# Mutating a minibinder against phosphocarrier protein HPr

Our target is the phosphocarrier protein HPr from Anatilimnocola.

Target sequence: MSETSAQRTVVVANTQGFHARPAHLFVKLAMSYKCKVQIRKGNQVIDGKSILDLLTLGAGNGTQLQLQATGADAEEAVEALAQLVEGGFGELNENGHEPAAN

Starting minibinder: DKISKKEVRELLREILELFDEFNDPDEFYSLLEEVLRRVLKLAEKVRGDKEIRKPLEGLAELVVVFMNEDDNPEEAIEIIQKAIRKLIKKLEQ

Predicted complex (target, then binder):
């Protein structure tokens, strides 16, 4: 194996998970890296650069995912993508919670 | 398992019908959410057919872009409808 690989387990932090905006942001960020990006949810493994795969993954709040990358920039990609997911895709306030929806 | 091109075209036409009753800009986002939901269901049905799934990826991305941008709803709908009609026509052979 001549390629770097990296992985990191994350938990989806925002209420609606990988809905349209988070999926868009994730794919956009993943596409900025050259490595192969995959996401594992249980027995399901999907292409982290596919909007269809992300939207059909069923990753709601509290879902545990394993981010996997293979390639020269794999460690950087996994770190950046993990921060995006754990940060709730910018849908959390500065205290790490979503604003109340009354 | 594998659905026919005719069935795909019928499902795409059902998606087009969602636009027929749209006349309230405040319902634009929920309209696009329903369109996306149906595109995703169709994508699952054609999982193994790259010739159909690849243009569906493009359609889903188009809808997602409009869901995340402040665009003129009438223009966005027209662009999405045109993309769907183009895919239907491609599938007629």
């Amino acid at each position: 194996m001549s390629e770097t690989s990296a992985q990191r387990t994350v938990v989806v932090a925002n209420t609606q998970g990988f809905h349209a905006r988070p999926a868009h942001l994730f794919v956009k960020l993943a596409m900025s890296y050259k490595c192969k990006v995959q996401i594992r949810k249980g027995n399901q493994v999907i292409d982290g650069k596919s909007i269809l795969d992300l939207l059909t993954l069923g990753a709601g709040n509290g879902t545990q995912l394993q981010l996997q990358a293979t390639g020269a920039d794999a460690e950087e990609a996994v770190e950046a993508l993990a921060q995006l997911v754990e940060g709730g895709f910018g849908e959390l306030n500065e205290n790490g919670h979503e604003p109340a929806a009354n | 398992d594998k659905i026919s091109k005719k069935e795909v075209r019928e499902l795409l036409r059902e998606i087009l019908e969602l636009f027929d009753e749209f006349n309230d800009p405040d319902e634009f986002y929920s309209l696009l959410e329903e369109v996306l939901r149906r595109v995703l269901k169709l994508a699952e049905k054609v999982r193994g057919d790259k010739e159909i799934r690849k243009p569906l990826e493009g359609l889903a991305e188009l809808v997602v872009v409009f869901m995340n941008e402040d665009d003129n709803p009438e223009e966005a709908i027209e662009i999405i409808q045109k993309a769907i009609r183009k895919l239907i026509k491609k599938l007629e052979q």

Every structure and every effect on binding here is predicted by computation, and none is measured.

## E44N

The binder with E44N is predicted to match the starting design. E44, on the binder's second helix, only grazes the target's T56, so it probably has little to lose. The asparagine variant cannot be placed reliably on the target, leaving its contacts unknown. The starting design remains our parent, the best so far, on which we build.

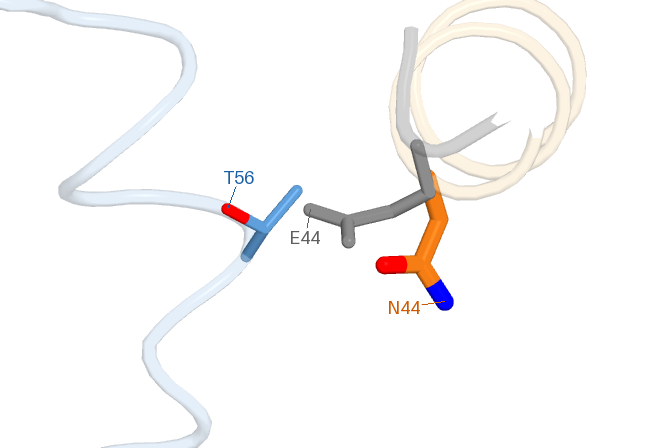
E44N near target T56, with the old side chain in gray, the new one in orange and the target's residue in blue. Each close-up shows one of several predicted models, with close polar atoms joined by dashes; the text goes by what most predictions agree on, which may be fewer bonds.

## A43N

Scoring A43N suggests better predicted binding to the target. On helix 2, both alanine and asparagine rest against the target's L52, and the binder's R53 now gains a hydrogen bond to target S50. Perhaps the larger side chain subtly changes how the helices sit around that leucine. We carry A43N forward.

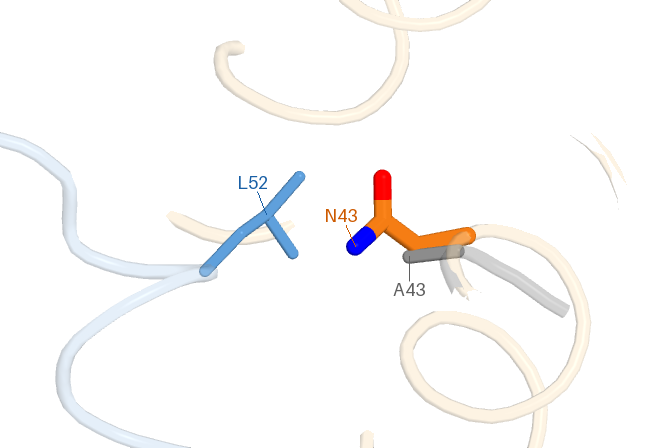
A43N beside target L52.

## E57M

E57M is a large predicted loss for binding. In the parent, this helix 3 glutamate lies against target S50, I51 and L52, hydrogen-bonding to S50 and the backbone of I51. With methionine, no dependable binding arrangement emerges. Methionine is similar in length but a poor hydrogen-bond acceptor, so we may infer that the polar contacts matter. We keep the parent.

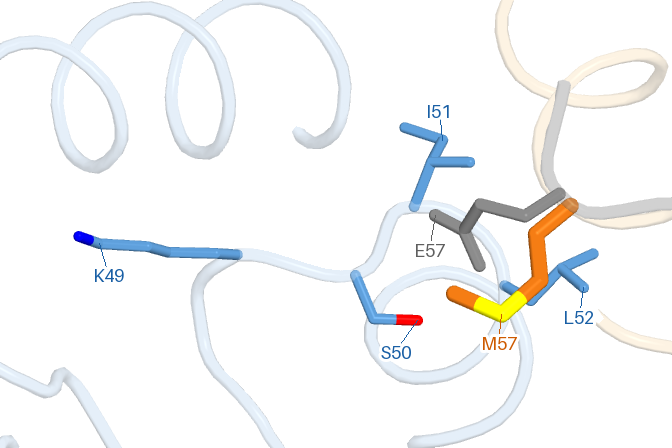
E57M laid onto the parent's pose, with target K49, S50, I51 and L52.

## V64G

The V64G variant's engagement with the target likely fades sharply, according to the prediction. V64, on helix 3, nestles against target H24 and I51, whereas the glycine variant has no clear placement. Glycine removes the nonpolar side chain and tends to loosen helices, and either effect could be responsible. Valine stays.

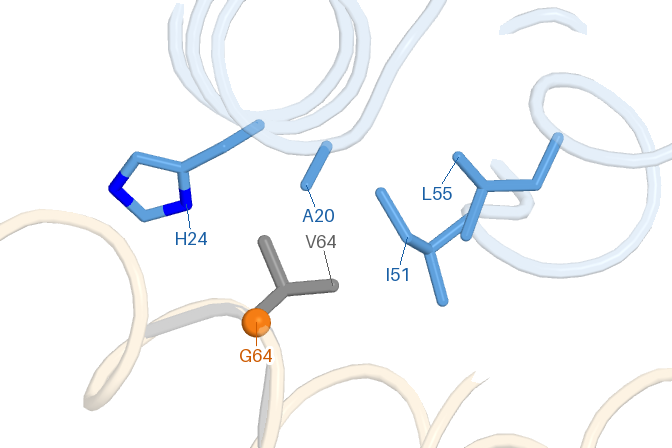
V64G superimposed on the parent's pose, with target A20, H24, I51 and L55.

## E57M/A60G

In terms of predicted binding, E57M/A60G makes the binder far inferior to the parent. The design gives up the glutamate's hydrogen bonds along with the methyl group that A60, a turn along helix 3, sets against target L52. Its position on the target is uncertain. Since E57M alone already does so poorly, we cannot tell what A60G contributes, and we keep neither.

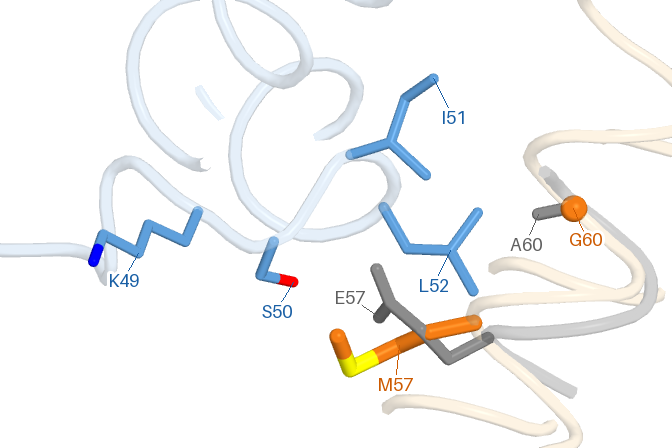
E57M/A60G with target K49, S50, I51 and L52.

## N43L/R53E

The binder with N43L/R53E is expected to underperform the parent by a wide margin. Both original residues touch target L52, and R53, on helix 3, also hydrogen-bonds to target S50 and forms a salt bridge with target D53. The variant yields no trustworthy complex. Repulsion between the new glutamate and that aspartate is a plausible cause, but the leucine may share the blame. We drop both mutations.

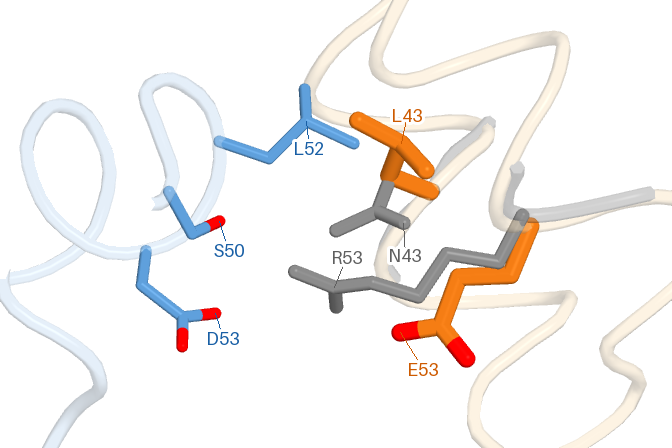
N43L/R53E laid onto the parent's pose, with target S50, L52 and D53.

## A60V

Scoring A60V suggests much poorer binding in the modelled complex. Alanine fits against target L52, but with valine the binder finds no convincing position. The likely reading is that this space is too tight for a branched side chain, which is also less comfortable in a helix. We retain alanine.

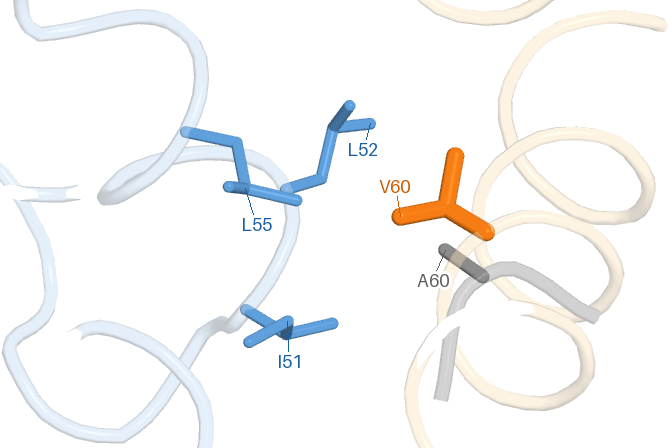
A60V with target I51, L52 and L55.

## N68F

N68F is a predicted gain for binding. The helix 3 asparagine touches target R21 and H24, and phenylalanine extends that contact to A20. Nearby, the binder's M67 lets go of target A20, while its E69 gains a hydrogen bond to target H24 and a salt bridge with target K28. The broad ring may cover this target helix better, and the new polar contacts may help too. This design becomes the parent.

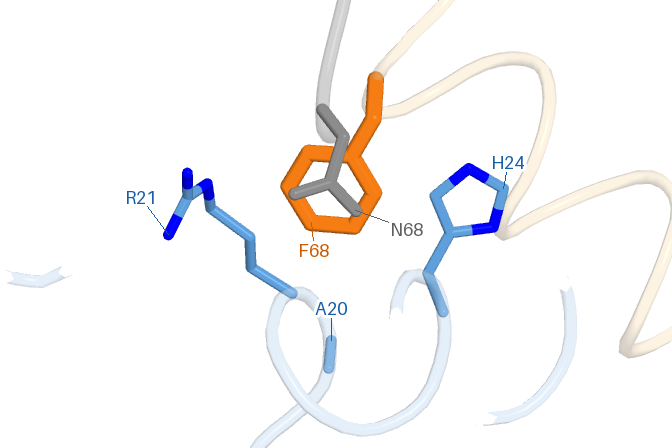
N68F with target A20, R21 and H24.

## N43A

The N43A variant's predicted engagement with the target fades. Restoring the original alanine preserves the contact with target L52, and the binder's E57 even gains a hydrogen bond to that leucine's backbone. The contacts therefore don't explain the decline, though it agrees with the earlier preference for asparagine. N43 stays.

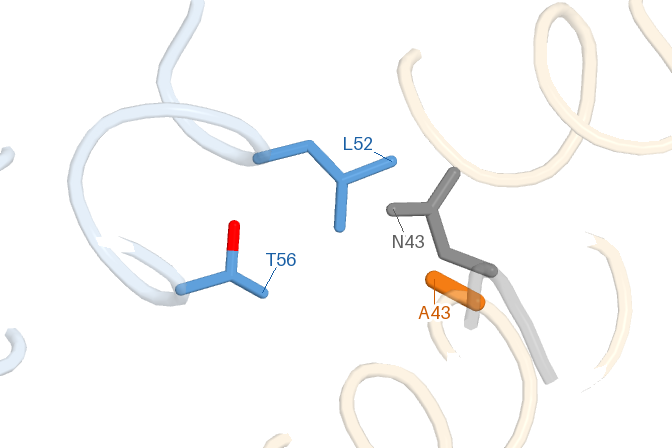
N43A with target L52 and T56.

## E57D/E61F

In terms of binding the target, E57D/E61F is predicted to make the binder superior to the parent. Aspartate keeps the hydrogen bonds to target S50 and the I51 backbone, and also bonds to the L52 backbone. A turn along helix 3, E61 touches only target I51, whereas phenylalanine reaches V27 and M31 as well. The binder's L56 also comes against target L52.

The shorter acid may fit the backbone more snugly, and an aromatic ring should suit that nonpolar patch better than a charge does. We cannot divide the credit, and both mutations go forward.

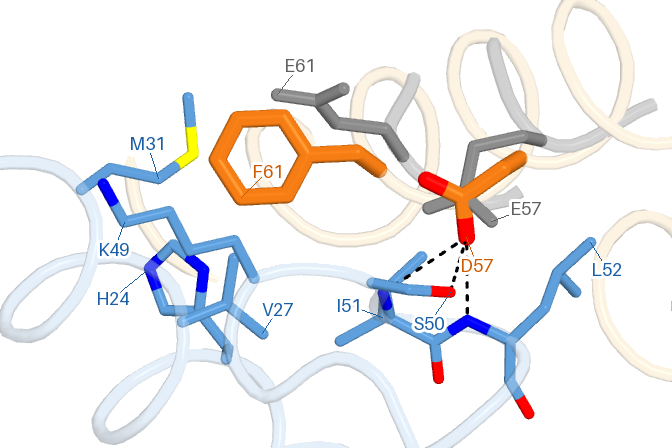
E57D/E61F with target H24, V27, M31, S50, I51 and L52.

## D57L/F68L

The binder with D57L/F68L is computed to fall far short of the parent. Leucine's side chain cannot make the aspartate's hydrogen bonds to target S50, I51 and L52, and at position 68 it offers target A20, R21 and H24 less surface than the ring. We have no reliable structure for the variant. E57M makes position 57 the stronger suspect, but this design cannot separate the two. The parent stands.

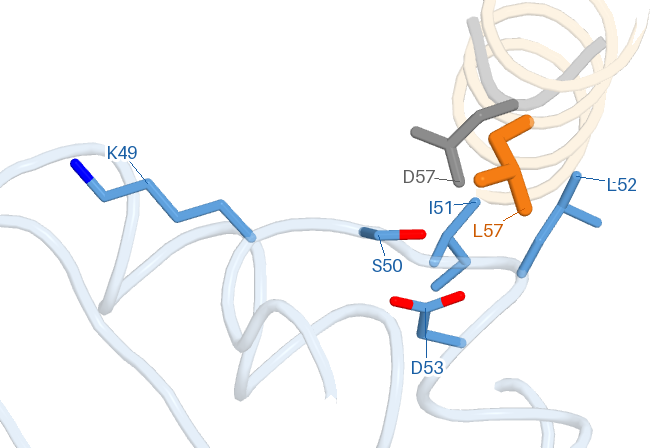
D57L superimposed on the parent's pose, with target K49, S50, I51, L52 and D53.

## D57H

Scoring D57H points to far poorer predicted binding. Histidine still hydrogen-bonds to target S50 and touches L52, but the bonds to the I51 and L52 backbone disappear. The binder's L56 also leaves target L52, and its E69 no longer rests against target K28. Backbone amides at the start of a helix welcome a compact, negatively charged acceptor, which a bulky, mostly neutral ring probably imitates poorly. We keep aspartate.

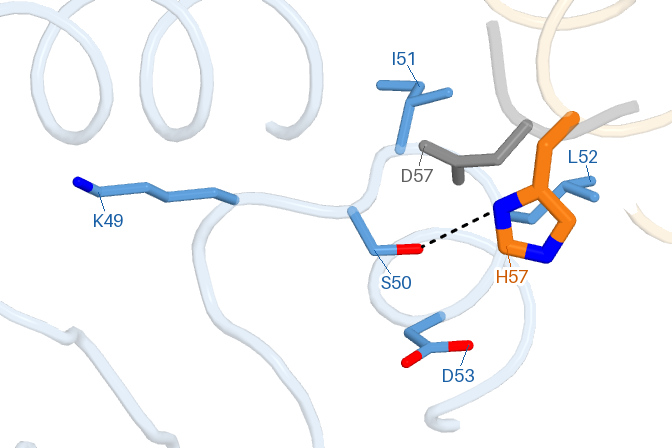
D57H with target K49, S50, I51, L52 and D53.

## V65T

V65T is a computed gain for binding. On helix 3, valine simply leans on target H24, while threonine, of nearly the same shape, hydrogen-bonds to it. The neighbors adjust: binder F61 now touches that histidine, binder F68 leaves it, and binder E69 loses both its hydrogen bond to it and its packing against target K28. The hydroxyl seems to suit the histidine well enough to outweigh those losses. V65T joins the parent.

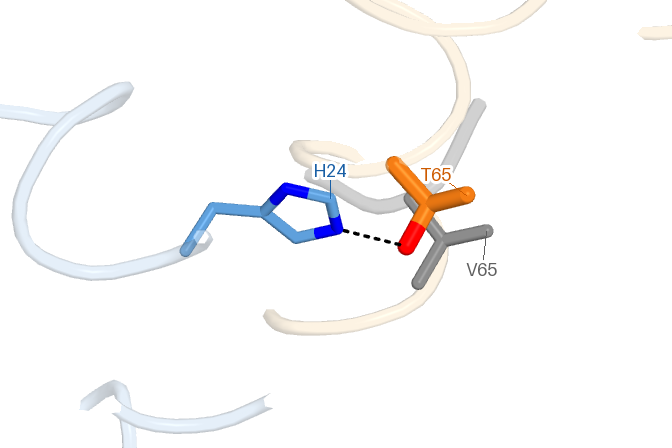
V65T beside target H24.

## R53Y

The R53Y variant's engagement with the target is expected to remain steady. Arginine's salt bridge with target D53 gives way to tyrosine's hydrogen bonds with target S50 and D53 and a contact with L52. Meanwhile binder F68 regains target H24, and binder V64 loses target I51. These exchanges apparently cancel, so we stay with arginine.

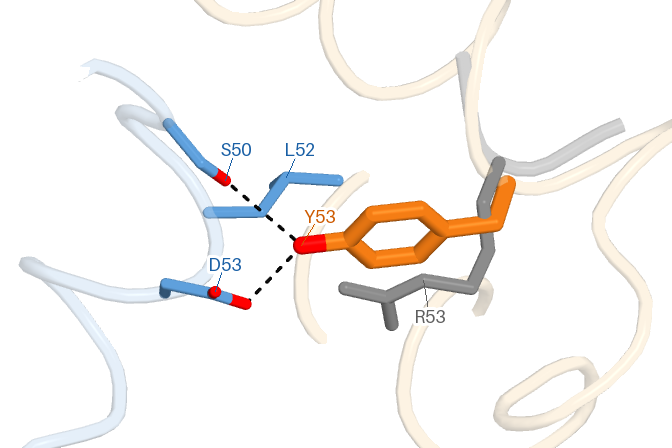
R53Y with target S50, L52 and D53.

## D57H in the presence of T65

In terms of modelled binding, D57H again makes the binder far inferior to its parent. This time histidine touches target S50, I51 and L52 and keeps the I51 backbone bond, but loses the hydrogen bonds to S50 and the L52 backbone. Binder L56 and V64 lose touch with target L52 and I51, respectively, and binder T65 loses its bond to target H24. In both backgrounds, histidine seems able to do only part of aspartate's job, and we discard it.

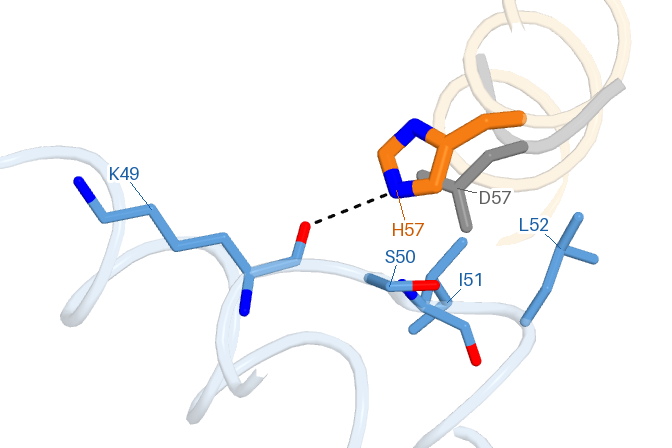
D57H with target K49, S50, I51 and L52.

## R47K

The binder with R47K is predicted to match the parent. This position sits in a binder loop, where neither side chain makes lasting contact with the target. Exchanging one positive charge for another there presumably matters little, and the parent is unchanged.

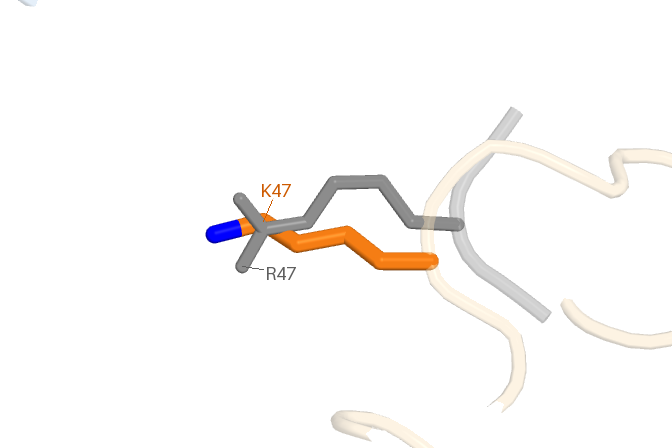
R47K, with no target residue close enough to be drawn.

## R53K

Scoring R53K suggests essentially unchanged predicted binding. Lysine preserves the salt bridge with target D53 and adds a contact with target L52. Binder F61 picks up target K28, while binder E69 slips away from target H24. Either positive side chain appears to serve, and R53 remains.

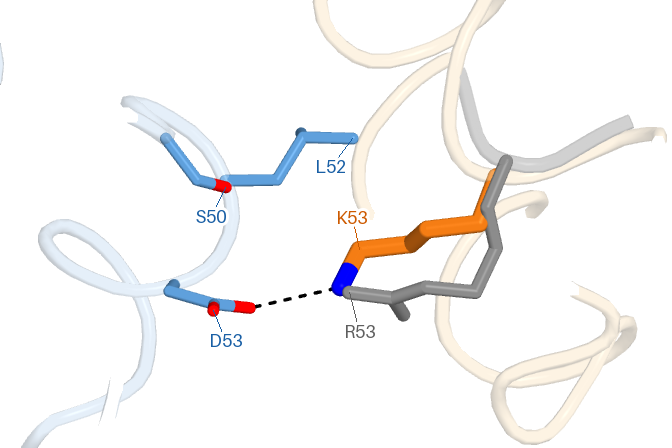
R53K with target S50, L52 and D53.

## The final design

The best design overall is the one produced by V65T, which carries A43N/E57D/E61F/V65T/N68F. It is predicted to bind far better than the starting design, and its interface is modelled with confidence.

Final sequence: DKISKKEVRELLREILELFDEFNDPDEFYSLLEEVLRRVLKLNEKVRGDKEIRKPLDGLAFLVVTFMFEDDNPEEAIEIIQKAIRKLIKKLEQ

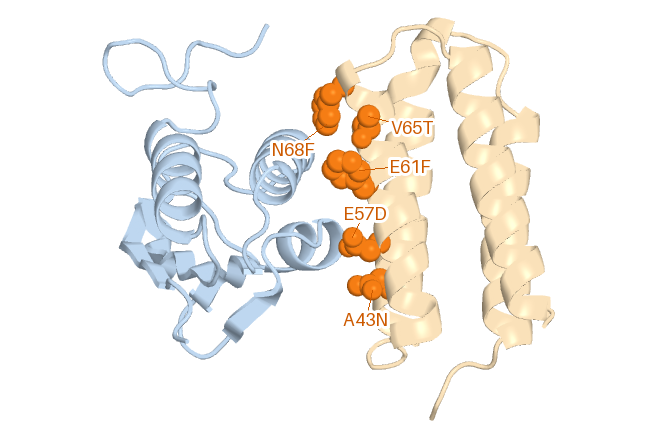
The whole final complex, with the target in pale blue, the binder in pale orange and the side chains that differ from the start as orange spheres.

## What this target wants from a binder

The predictions favor an acid at binder position 57 that hydrogen-bonds to target S50 and the backbone of I51 and L52. Aspartate fills that role in the best design. Around it, binder N43, L56 and a small A60 surround target L52, with asparagine preferred to alanine at 43. Binder L36 and L40, which go untested, cover target L55. Facing target D53, binder position 53 accepts a positive charge or a hydrogen-bonding tyrosine about equally.

Farther along helix 3, the favored design presents nonpolar side chains: F61 against target H24, V27 and I51, V64 against target A20, H24 and I51, and F68 against target A20 and R21. Polar partners complete this surface, with binder T65 hydrogen-bonding to target H24 and binder E69 pairing with target K28.

The predictions argue against methionine or histidine at binder position 57, valine at 60 and glycine at 64. Leucine at 57 and an acid at 53 also look best avoided, although each is tested only alongside another mutation.